# Recognition of a helix and its neighbouring strands on aspartate kinase

A phenylalanine projects from a helix of aspartate kinase from Synergistales, with alanines and prolines along the same helix and a strand nearby. This surface is the target of a 74-residue minibinder.

Target sequence: MSMMRIVWDGEVAKVAVLGVPDTPGIAAALFSALAGRGVAAEMIVQSVMRGQVNDIAFLVRKEYLGEAIEVCRRSVREMGAQGVAFDSEIGKITLEGAPVAEDPAIPARMFSVLAEGSVNIDMISSTDRNITCVVSSADSERAVRALEKAFG

Starting binder: SIKRELKKALFIMQTAHLLEGDSPQSINAKRFIQQQFEMHMAEVGRLTGTKYDVSNMTIDEKIKLVKKLLDELN

That phenylalanine, target F111, meets binder T15 from the first helix, L19 from the following loop and I33 from the second helix. Each variant is compared with the template, the best design so far. All structures and binding effects here are computed estimates, and only experiment could confirm them.

## The first helix and its loop

If F11D is engineered into the binder, the target is predicted to find it a far looser partner. Binder F11 lies against target A101, E102, D103, P104 and P107, whereas the variant cannot be placed reliably. Aspartate probably fails by removing a broad nonpolar surface and bringing negative charge near two acidic residues.

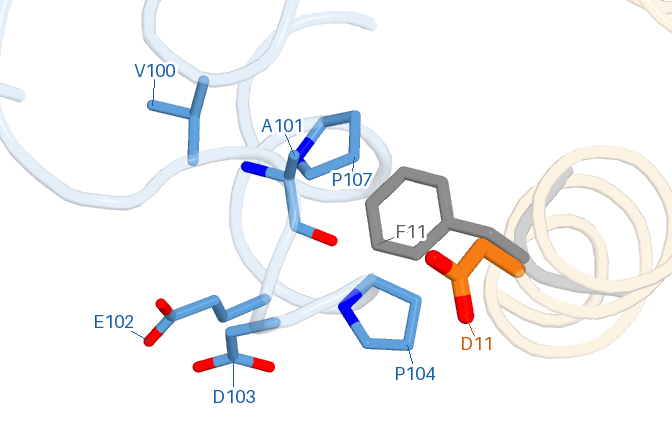
F11D is laid onto the template's pose near target E102, D103 and P104, with the old side chain gray, the new one orange and target residues blue. Dashes in these pictures mark polar contacts in a single prediction; the text goes by what most predictions agree on, which may be fewer bonds.

Given T15F, the model expects greatly diminished binding. Binder T15 fits against target P107, A108 and F111, and no dependable complex emerges with phenylalanine. The space may be too tight for a ring.

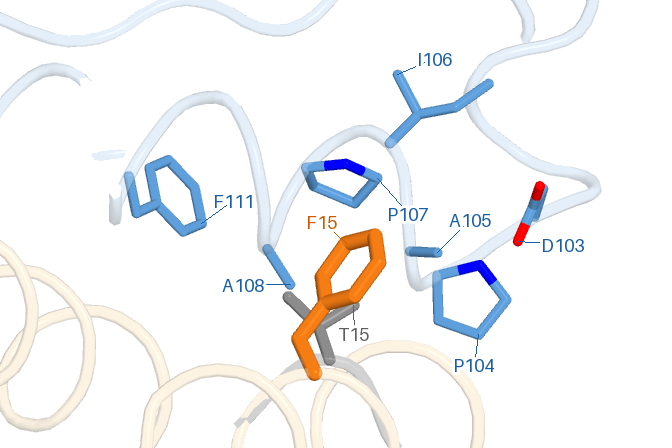
T15F is laid onto the template's pose beside target P107, A108 and F111.

For F11V with Q14I, the predicted effect is strongly unfavorable. Both original binder residues touch target P104, and the variant's position is uncertain. Valine plausibly covers too little of the phenylalanine's patch, although either mutation could be responsible.

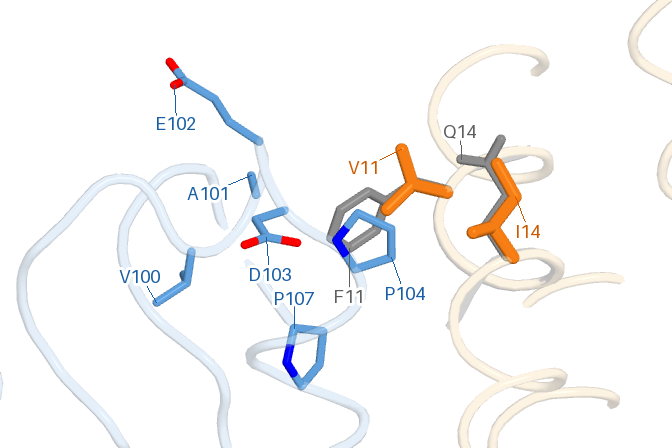
F11V and Q14I are superimposed on the template's pose around target P104 and P107.

Variant L19V behaves in the model as a severely compromised binder. Binder L19 reaches from the loop to target F111 and S112, while valine yields no convincing arrangement. Being shorter and branched nearer the backbone, it may fail to span the gap.

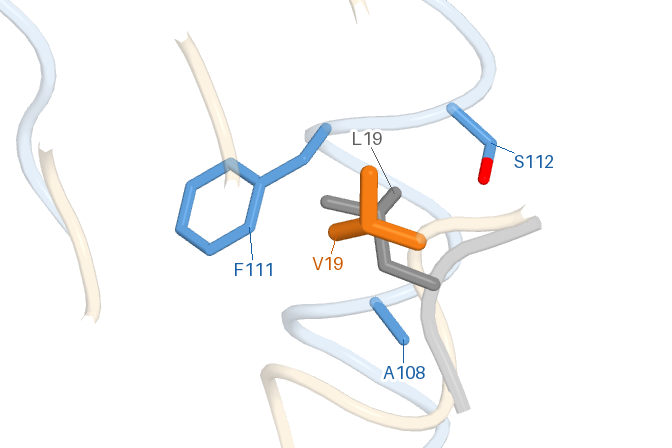
L19V is superimposed on the template's pose near target F111 and S112.

## The second helix and the target strands

With M39L built in, the target is expected to find the binder a much looser partner. Binder M39 rests on target V45, and the variant has no well-defined binding mode. Methionine's flexible, unbranched chain may fit where leucine cannot.

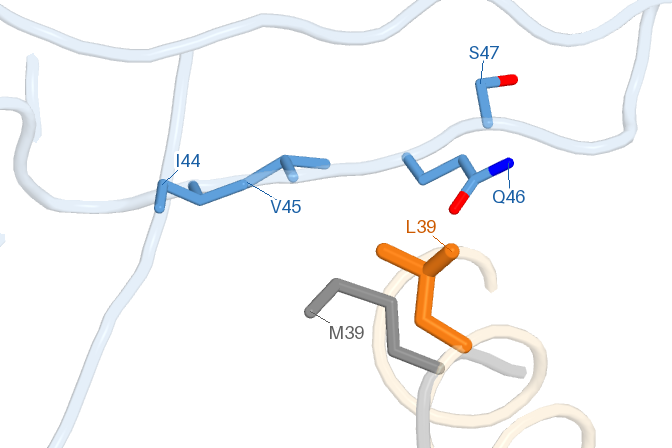
M39L is shown with target I44, V45 and Q46.

Given N28F and A29L together, predicted binding falls sharply. Binder N28 hydrogen-bonds to the backbone of target I121, and binder A29 only grazes target F111, I121 and I124. The variant cannot be positioned with confidence. Phenylalanine cannot make that bond, and either larger side chain might crowd the interface. The starting design remains the template.

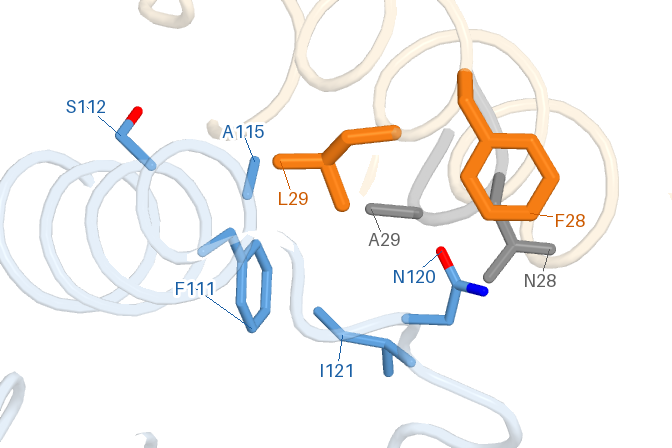
N28F and A29L are shown with target F111, N120 and I121.

## Between the target's helix and strand

For I12W, the computed effect is strongly favorable, and this variant becomes the template. Binder I12 has no lasting contact, whereas tryptophan reaches target P107 and S126, suggesting that its large ring bridges helix and strand.

The binder also shifts. Its R4 gains a salt bridge to target D128, its T15 trades contact with target F111 for a hydrogen bond to the P104 backbone, and its A29 meets F111. Binder F32 loses contact with target I121 and D122.

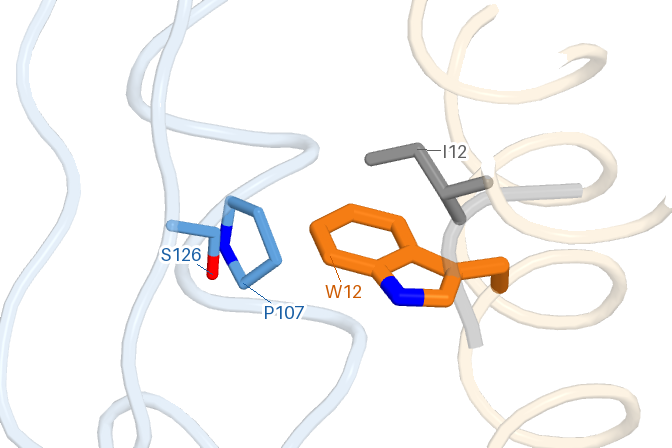
I12W is shown with target P107 and S126.

The variant carrying P24V and S26I is modelled as an improved binder, and both mutations join the template. Binder I26 settles against target A115, which serine only brushed, while V24 skims target N120 where proline had no stable contact. Binder W12 exchanges target P107 for F111 and I124. Binder T15 returns to F111 and gives up its hydrogen bond, and binder L19 leaves target S112. Nonpolar cover over A115 is a plausible benefit, but neither mutation is tested alone.

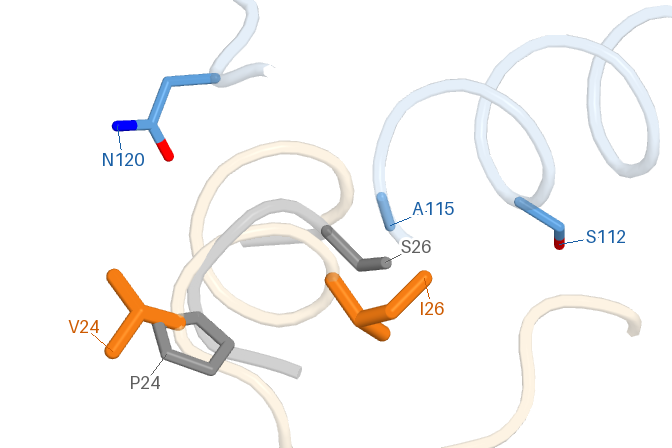
P24V and S26I are shown with target A115 and N120.

## Hydrogen bonds to the target backbone

If Q36L is introduced, the target is predicted to find an essentially unchanged partner, so the template keeps glutamine. Binder Q36 both touches target I124 and hydrogen-bonds to its backbone. Leucine keeps only the packing, and binder I33 loses its own contact with I124. The bond may add little, or nonpolar contact may compensate.

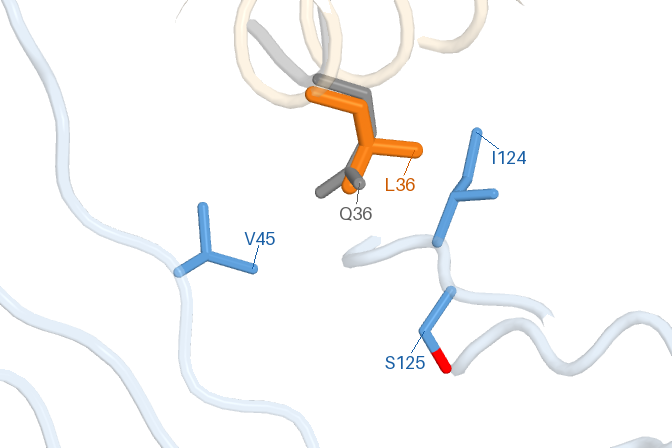
Q36L is shown with target V45, I124 and S125.

Given N28G, the model expects roughly unaltered binding, and asparagine stays. Glycine gives up the bond to the target I121 backbone, and binder I33 again leaves target I124. This tolerance hints that bulk caused the trouble with N28F and A29L, though the template has since changed.

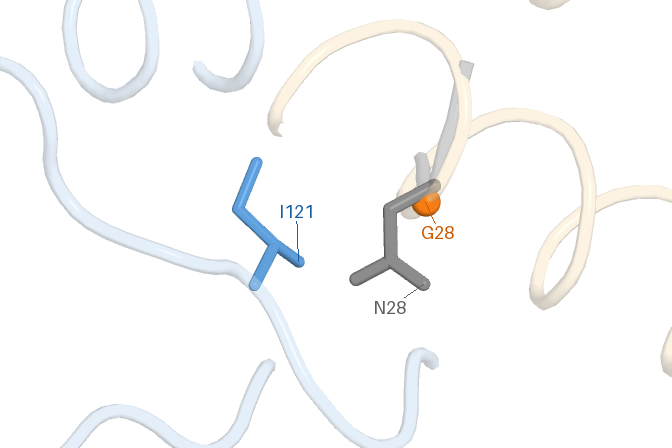
N28G is shown with target I121.

## The rim of the interface

For F11W with Q25K, the predicted effect is unfavorable, and neither is kept. Binder W11 retains target A101, P104 and P107, adds V100 and S126, and bonds to the V100 backbone, but loses E102, D103 and I131. Binder K25 stays against target A115, S118 and N120 and adds V119, without glutamine's hydrogen bond to N120, to which binder N28 now bonds. These mixed exchanges do not single out a cause.

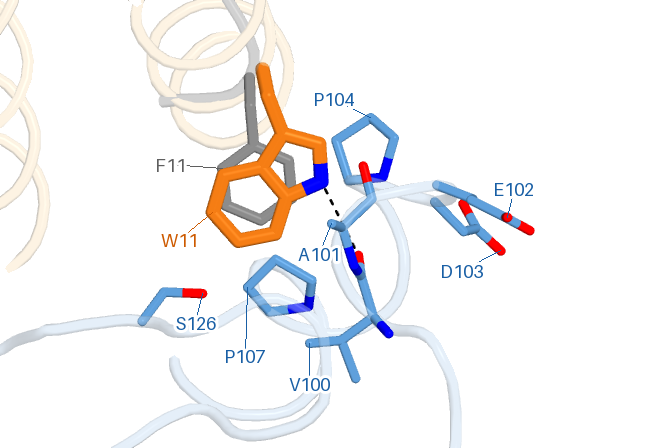
F11W is shown with target V100, P104, P107 and S126.

Variant R4V behaves in the model much like the template and is not adopted. Valine abandons the salt bridge to target D128, while binder L19 regains target S112. An ion pair open to water often contributes little, which may apply here.

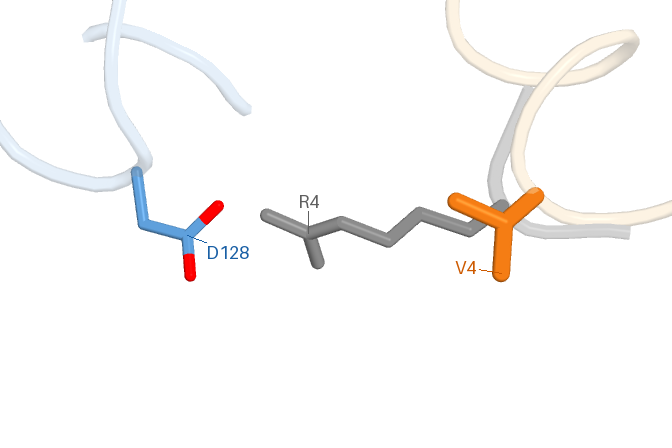
R4V is shown with target D128.

If S23D and M39W are engineered in, the target is expected to find a looser partner, and the template stands. Binder S23 lightly touches target A115 and binder M39 lies on target V45 and Q46, but neither replacement holds a contact. Binder N28 loses its bond to target I121, and binder I33 and Q36 stop packing against target I124. The second helix seems less well seated, though the blame cannot be divided.

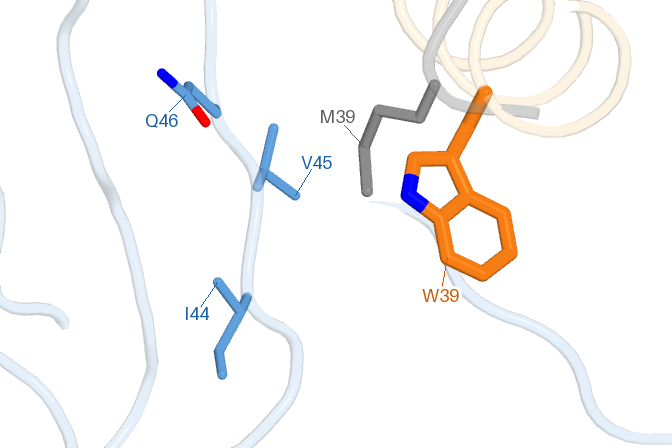
M39W is shown with target I44, V45 and Q46.

Given R4N, predicted binding is about the same, and arginine stays. As with valine, the bridge to target D128 disappears and binder L19 recovers target S112. Both a polar and a nonpolar replacement thus suggest that the bridge is dispensable.

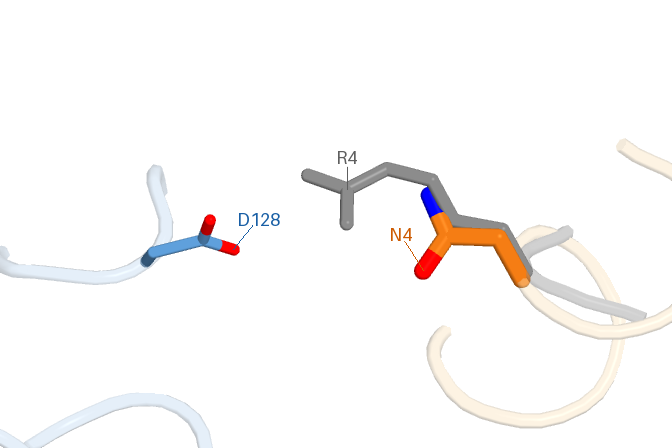
R4N is shown with target D128.

## Side chains over the strands

For F32L, the computed effect is favorable, and leucine enters the template. At this stage both side chains contact target I121, D122, M123 and I124. Binder N28 gains a hydrogen bond to target N120, while binder Q25 stops packing there and binder F11 leaves target E102. The smaller leucine may sit more comfortably, but its unchanged partners do not explain the gain.

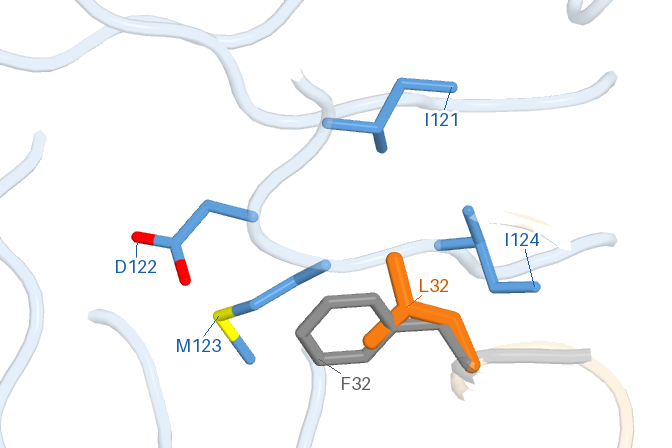
F32L is shown with target I121, D122, M123 and I124.

Variant E38W is modelled as about equivalent to the template and is not carried forward. Tryptophan leans on target V48, which binder E38 scarcely reaches. The added contact may be too peripheral to matter.

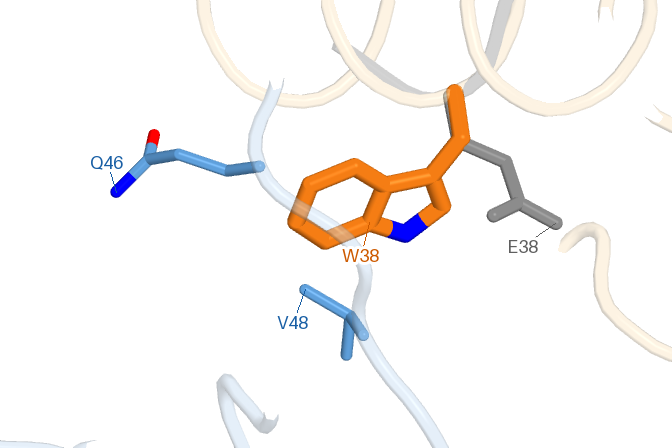
E38W is shown with target Q46 and V48.

## The interface as a whole

The best design carries I12W, P24V, S26I and F32L. Its interface is modelled with confidence, and it is predicted to bind far better than the start.

Final binder: SIKRELKKALFWMQTAHLLEGDSVQIINAKRLIQQQFEMHMAEVGRLTGTKYDVSNMTIDEKIKLVKKLLDELN

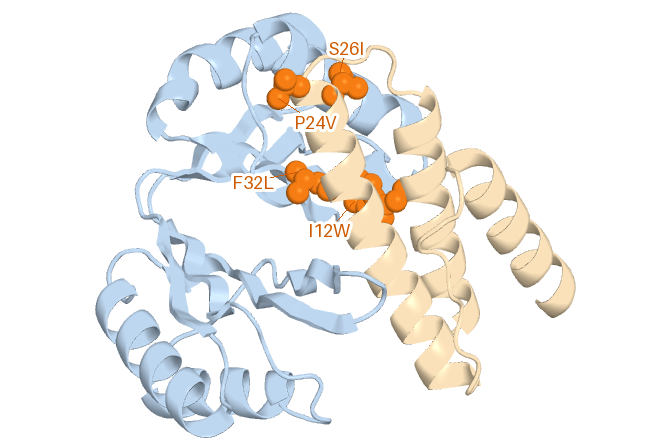
The whole final complex is shown with the target pale blue, the binder pale orange and side chains that differ from the start as orange spheres.

The predictions favor a binder that covers the target helix from P104 to A115 and the stretch from I121 to S126 with well-fitted, mostly nonpolar side chains. The clearest gain comes from tryptophan at binder position 12, against target F111, I124, S125 and S126. Around it, they favor phenylalanine at 11, a compact threonine at 15, leucines at 19 and 32, and methionine at 39. Valine at 24 and isoleucine at 26 are supported as a pair.

They disfavor an acid at binder position 11, a ring at 15, the shorter valine at 19 and leucine at 39, as well as enlarging 28 and 29 together. The salt bridge from position 4 and the hydrogen bonds from 28 and 36 can each be lost at little predicted cost, and a ring at 38 adds little. On this surface, side-chain size and shape appear to count for more than any single polar link.